Q: How does a binder cover a patch of leucines ringed by charged and polar side chains, without burying those groups unpaired? That is the problem at this largely helical site on a DUF4279 domain-containing protein from Pirellulaceae.

The target is: MTSQYAYFQVTGCGDPGVVTKAVGIDPSSCNSSAEINPKTKCPWGVMKWRLDSGEPDDASVQQHVDSILLWLNRRPSAVKELCDEYDLTLHICCRASDTFGMHLTRDQTRLLGQLGIAIDYDGYVDDRKTIECEL

The starting minibinder, 82 residues long, is: MKEIFSEDKGGVSVRVFQEDNEDGTISISAKVSADDSESEFLRVYLALSAALADEFDIEIADFEKKDGELYLHMSAKPKKKK

Modelled complex:
Amino acid sequence: MTSQYAYFQVTGCGDPGVVTKAVGIDPSSCNSSAEINPKTKCPWGVMKWRLDSGEPDDASVQQHVDSILLWLNRRPSAVKELCDEYDLTLHICCRASDTFGMHLTRDQTRLLGQLGIAIDYDGYVDDRKTIECEL
Amino acid sequence: MKEIFSEDKGGVSVRVFQEDNEDGTISISAKVSADDSESEFLRVYLALSAALADEFDIEIADFEKKDGELYLHMSAKPKKKK
């Protein structure tokens, strides 16, 4: 069984409102650097601006990435300009029982590069029980 | 207005038009007709955007789905020579 999610994240200094204006959509979550992280009880130490894909966990990585690119590519020049001041990253997180793969299309890869967005992939393997599949 | 791309393939029809404006900006319009799901429209939109971004600096890209068709409008400038 495989589940995955993805989100776009901007990190850096300054006001997350700057990112909102450039992207043209409200974030799923954001914080200033001074704001307290409830898990660690310490300041975040960095501005974060996050936009979730909005797709369900059983959607493919391609569906998650397509949904994020749909929003980001409405103002591509403004998004790319954020790269001058901020780190832009597409985070992809996948959980599977044995093996998993990721496929990004040529057009998805091209658009991410043109927008200046890096990819961060986290894969988690559940090693409890292996499900046998016929190939 | 000049048609710069036209394709009919696999139940998908794509027509792309370019208009050069007097102030040096460019208007790009596309019409996509497909019988299938929303994912085909999104895939075509992203493919067109990627191709056009090689030649143009796209300022705004908007789309509208109406009557089973996708209408795309982009406001762009030619890329500056480096």

A: In general, it has to combine nonpolar packing with well-placed polar partners. The starting design has no reliable predicted placement on the target. All structures and binding outcomes here are computed, not measured in the lab.

Q: If we make p.Asp62Ser + p.Phe63Val in the binder's fourth strand, do we lose affinity?

A: Yes, predicted affinity falls. The changes remove a charge and an aromatic ring, but neither version docks convincingly, so contacts cannot explain the drop. The starting design remains the running best.

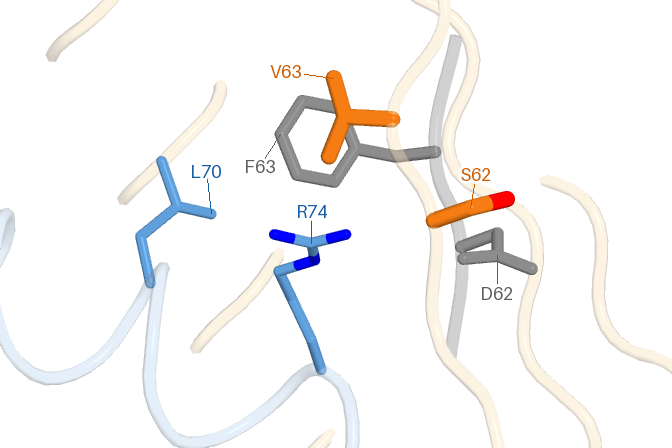
The p.Asp62Ser + p.Phe63Val changes near target Leu70 and Arg74, with old side chains gray, new ones orange and target residues blue. Dashes in these pictures mark polar contacts in a single prediction; only those that persist from model to model count as bonds in the text.

Q: Suppose p.Ala61Ser were present in that strand. Would this be a poorer binder?

A: No, a far better one is predicted, and it becomes the running best. The binder now has a defined position, with its Ser61 resting against target Arg74 and their backbones hydrogen-bonded. Alanine has the same backbone groups, so that bond alone doesn't explain the gain. Serine may help the strand adopt a suitable shape.

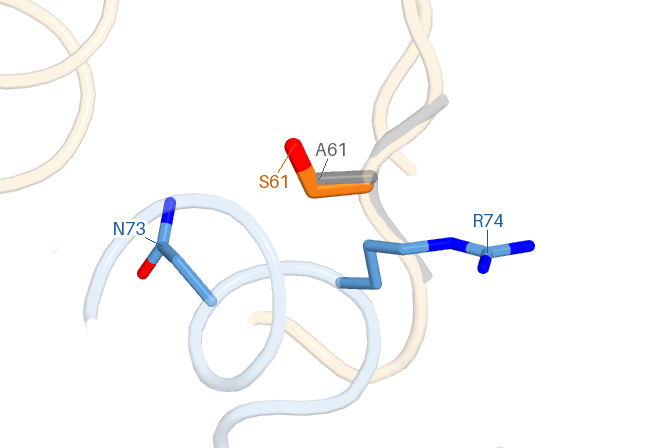
The p.Ala61Ser change beside target Asn73 and Arg74.

Q: Consider p.Ala47Leu, in the binder's first helix. Does it raise, lower or preserve binding?

A: It lowers predicted binding, so alanine stays. Alanine only grazes target Asp107, whereas leucine presses against it. A greasy side chain may shield that carboxylate from water while offering it no polar partner.

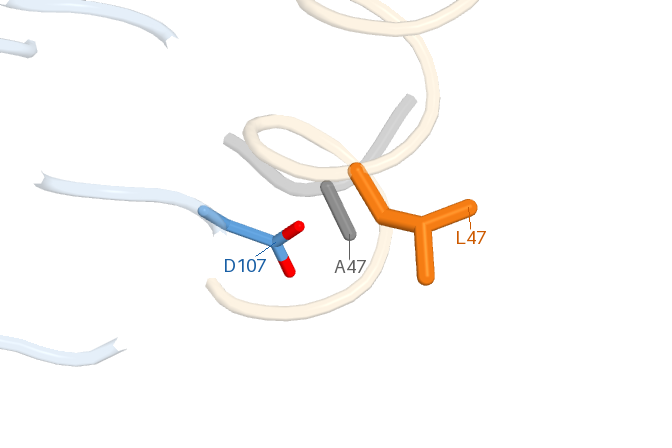
The p.Ala47Leu change beside target Asp107.

Q: If we make p.Ile60Glu in the fourth strand, does affinity suffer?

A: Yes, it is predicted to fall, and the change is set aside. Both side chains merely brush target Arg74, and glutamate forms no salt bridge despite its opposite charge. The contacts leave this loss unexplained.

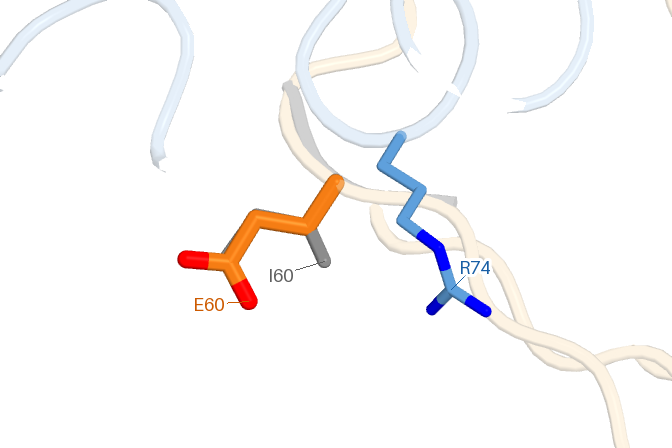
The p.Ile60Glu change near target Arg74.

Q: Suppose the helix carried p.Ser49Met. Would the design bind less well?

A: Yes, far less well in the prediction, so serine stays. Binder Ser49 hydrogen-bonds to target Asn73, while the methionine variant has no dependable binding position. Methionine lacks the hydroxyl and probably needs more room than this spot offers.

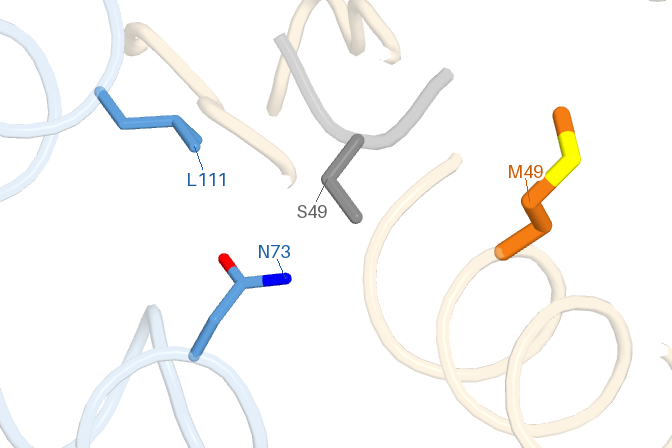
The p.Ser49Met variant laid onto the earlier design's pose, with target Asn73 and Leu111.

Q: Consider p.Ile58Arg + p.Phe63Ile, both in the fourth strand. Does binding rise, fall or hold?

A: Modelled binding falls sharply, and neither change is kept. In the running best, binder Ile58 lies against target Pro76 and hydrogen-bonds through its backbone to target Ser77, while binder Phe63 covers target Leu70. The variant no longer docks reliably. Both changes could disturb nonpolar packing, but their effects can't be separated.

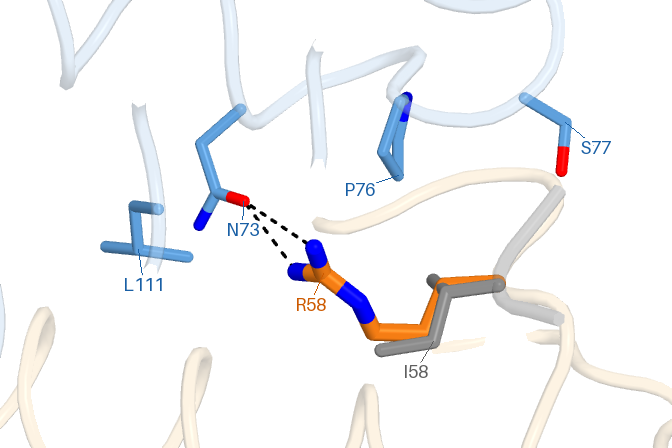
The p.Ile58Arg change with target Asn73, Pro76, Ser77 and Leu111.

Q: If we make p.Glu59Arg in the same strand, do we lose affinity?

A: Yes, the predicted loss is large, so glutamate stays. Binder Glu59 only skims the target stretch from Arg74 to Ser77, yet arginine leaves the complex without a clear arrangement. Reversing the charge near target Arg74 and Arg75 may cause repulsion, which needs no close contact.

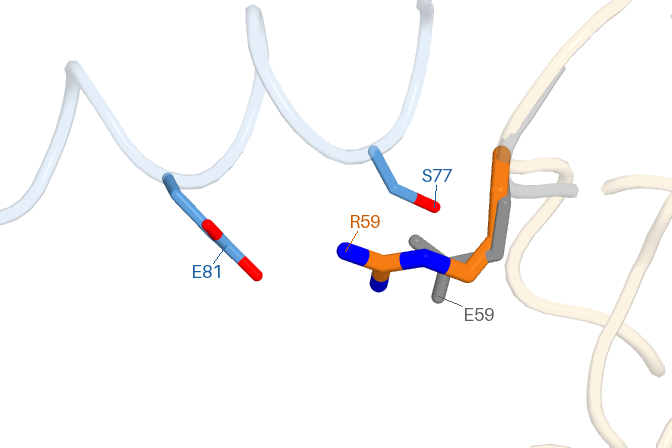
The p.Glu59Arg change with target Ser77 and Glu81.

Q: Suppose p.Leu46Val + p.Ser49Arg + p.Glu59Gly + p.Ile60Val were present, spanning helix and strand. Would the binder be poorer?

A: Yes, it is expected to be much poorer, and the running best stands. Binder Leu46 had nestled against target Asp66, Leu69 and Leu111, binder Ser49 had bonded to target Asn73, and the strand residues had made only glancing contact. Now no placement is trustworthy. Reduced packing, a bulky arginine or a more flexible strand could each contribute.

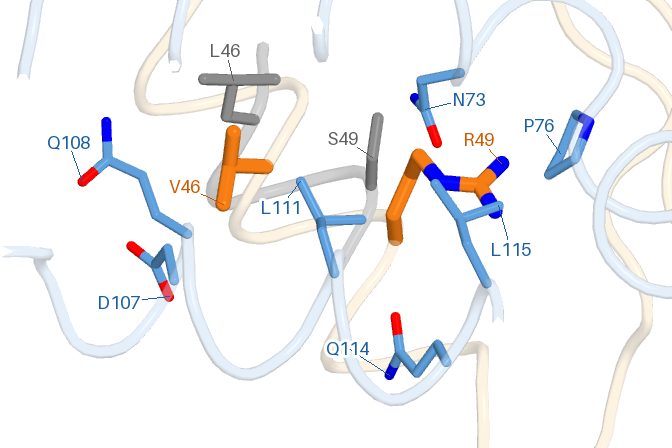
The p.Leu46Val + p.Ser49Arg changes laid onto the earlier design's pose, with target residues including Asn73, Gln108 and Leu111.

Q: Consider p.Leu42Glu + p.Ser49Thr + p.Glu59Ala + p.Asp62Asn, again in helix and strand. Is binding raised, lowered or preserved?

A: Computed binding is greatly lowered, so all are dropped. Binder Leu42 had leaned on target Asp66 and Leu70, and binder Ser49 had engaged target Asn73, but the variant finds no convincing fit. Glutamate may repel target Asp66, and the strand loses acids that had lightly touched target Arg74. No single change can be blamed.

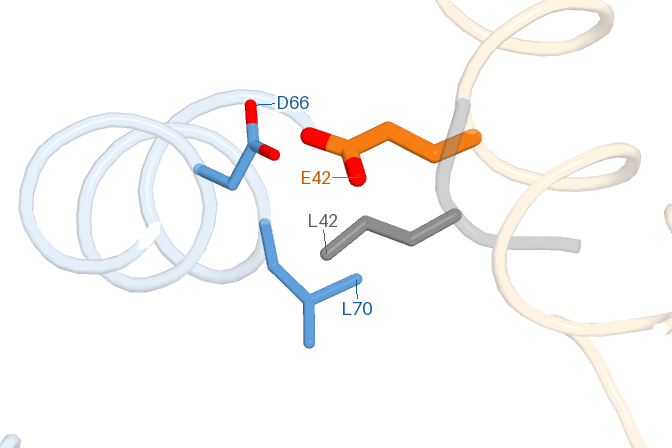
The p.Leu42Glu change laid onto the earlier design's pose, with target Asp66 and Leu70.

Q: If we make p.Leu42Thr alone, do we lose affinity?

A: No, we gain predicted affinity, and this becomes the running best. Threonine keeps the contact with target Asp66 but gives up leucine's contact with target Leu70. A small, uncharged polar side chain may make a better neighbor for the aspartate.

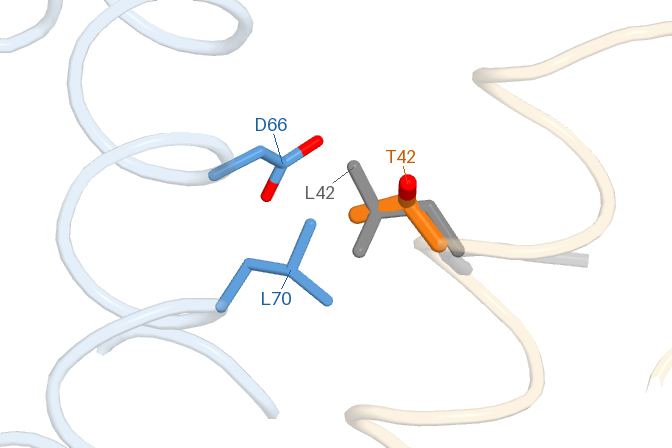
The p.Leu42Thr change beside target Asp66 and Leu70.

Q: Suppose p.Leu46Ile were present, a turn along the helix. Would binding be weaker?

A: Yes, it is modelled as weaker, so leucine stays. Isoleucine still meets target Asp66 and Leu69 but trades target Leu111 for Asp107. Exchanging a nonpolar partner for a charged one plausibly hurts, even though binder Ala53 gains contact with target Gln114.

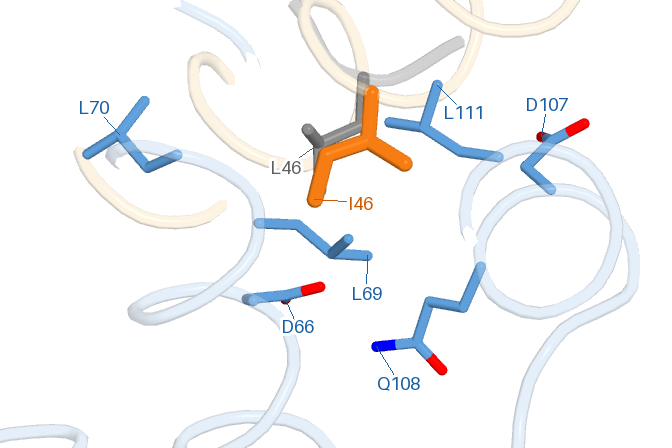
The p.Leu46Ile change among target residues including Asp66, Leu69, Asp107 and Leu111.

Q: Consider p.Ser49Asn + p.Ala53Asn, both in the helix. Does the pair raise, lower or preserve binding?

A: It lowers predicted binding and isn't kept. Binder Asn53 packs against and hydrogen-bonds to target Gln114, which alanine hardly reached. However, binder Asn49 touches target Asn73 without serine's hydrogen bond, and binder Tyr45 loses its bond to that residue too. Those losses seem to outweigh the new bond.

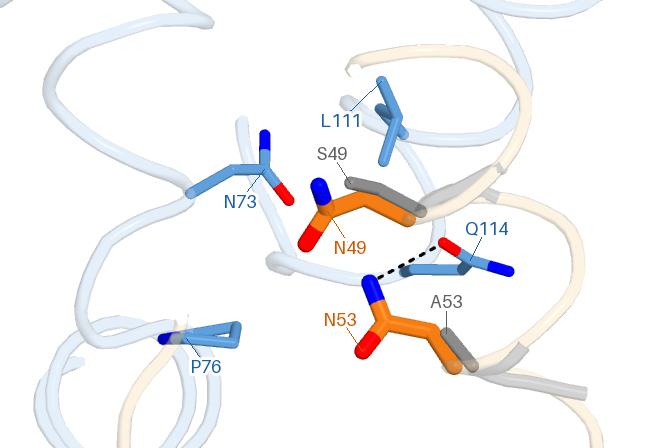
The p.Ser49Asn + p.Ala53Asn changes with target Asn73, Pro76, Leu111 and Gln114.

Q: If we make p.Ser61Leu + p.Asp62Ser in the fourth strand, does affinity drop?

A: Yes, computed affinity drops steeply, and both are discarded. Binder Ser61 had paired backbones with target Arg74, while binder Asp62 had no consistent contact. The variant's position is now uncertain. Losing Ser61 is a likely cause, given its earlier benefit, but removing the neighboring charge may matter too.

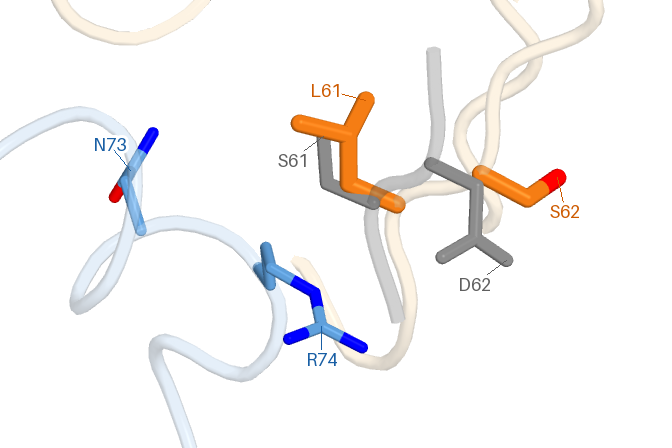
The p.Ser61Leu + p.Asp62Ser changes near target Asn73 and Arg74.

Q: Suppose the helix carried p.Ala51Glu + p.Asp54Glu. Would it become a poorer binder?

A: No, a better one by prediction, and the pair joins the running best. Binder Ala51 scarcely reached target Arg110, whereas Glu51 forms a salt bridge with it. Binder Glu54 keeps aspartate's bridge to that arginine and its hydrogen bond to target Gln114. The added charge pairing is a plausible reason, though neither change appears alone.

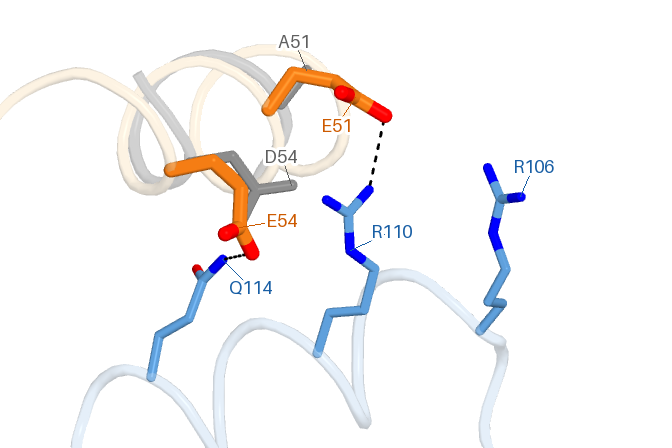
The p.Ala51Glu + p.Asp54Glu changes with target Arg106, Arg110 and Gln114.

Q: Consider p.Arg43Leu + p.Asp57Asn + p.Glu59Asn + p.Phe63His, the first in the helix and the rest in the fourth strand. Does binding rise, fall or hold?

A: Predicted binding falls a long way, leaving the running best unchanged. Binder Arg43 had no lasting contact, the acids had only brushed the target, and binder Phe63 had rested on target Leu70. The variant cannot be placed with confidence. Lost negative charge or a more polar ring against that leucine might be responsible.

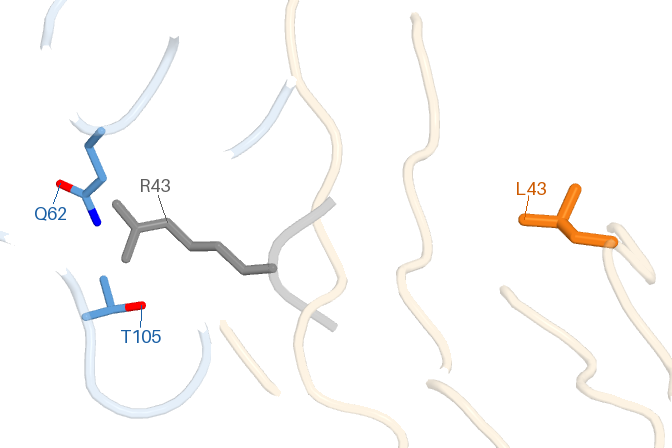
The p.Arg43Leu change laid onto the earlier design's pose, with target Gln62 and Thr105.

Q: If we make p.Leu46Phe + p.Ile60Glu + p.Phe63Tyr + p.His73Tyr, across the helix and the fourth and fifth strands, do we lose affinity?

A: No, predicted affinity rises, and this becomes the running best. Binder Phe46 retains target Asp66, Leu69 and Leu111 and also reaches Leu70 and Gln108, suggesting that it fills the patch more fully. Binder Tyr63 keeps phenylalanine's contact with target Leu70, while binder Thr42 loses one it had picked up there. Binder Glu60 grazes target Arg74 as isoleucine did, and binder position 73 has no steady contact either way. Phe46 is a tempting explanation, but nothing isolates it, and p.Ile60Glu was unfavorable alone.

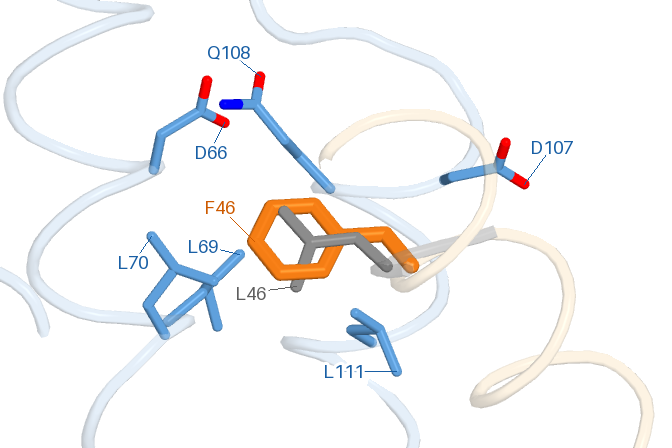
The p.Leu46Phe change among target Asp66, Leu69, Leu70, Asp107, Gln108 and Leu111.

Q: Which design is best overall?

A: That one, with a confidently modelled interface and far better predicted binding than the start. It carries p.Leu42Thr + p.Leu46Phe + p.Ala51Glu + p.Asp54Glu + p.Ile60Glu + p.Ala61Ser + p.Phe63Tyr + p.His73Tyr.

Its sequence is: MKEIFSEDKGGVSVRVFQEDNEDGTISISAKVSADDSESEFTRVYFALSAELAEEFDIEESDYEKKDGELYLYMSAKPKKKK

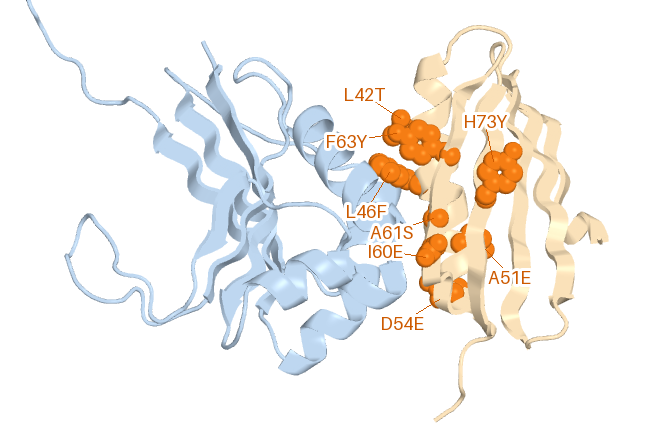
The whole final complex, with the target pale blue, the binder pale orange and side chains that differ from the start as orange spheres.

Q: So what does this target want from a binder?

A: Along the binder's helix, the predictions favor a small polar threonine at 42 beside target Asp66, and a large nonpolar residue at 46 that reaches target Leu111. Binder Tyr45 and Ser49 supply hydrogen bonds to target Asn73, compact binder Ala50 fits against target Arg110 and Leu111, and acids at binder 51 and 54 pair with that arginine.

Along the strand, they favor binder Ile58 against target Pro76 and Ser77, binder Ser61 backbone-bonded to target Arg74, and an aromatic ring at binder 63 over target Leu70. They also support keeping binder Glu59 and Asp62, the latter forming a salt bridge with target Arg74 in the final design.

On the binder, they argue against larger residues at 49, isoleucine at 46, greasy bulk at 47 and positive charge at 59.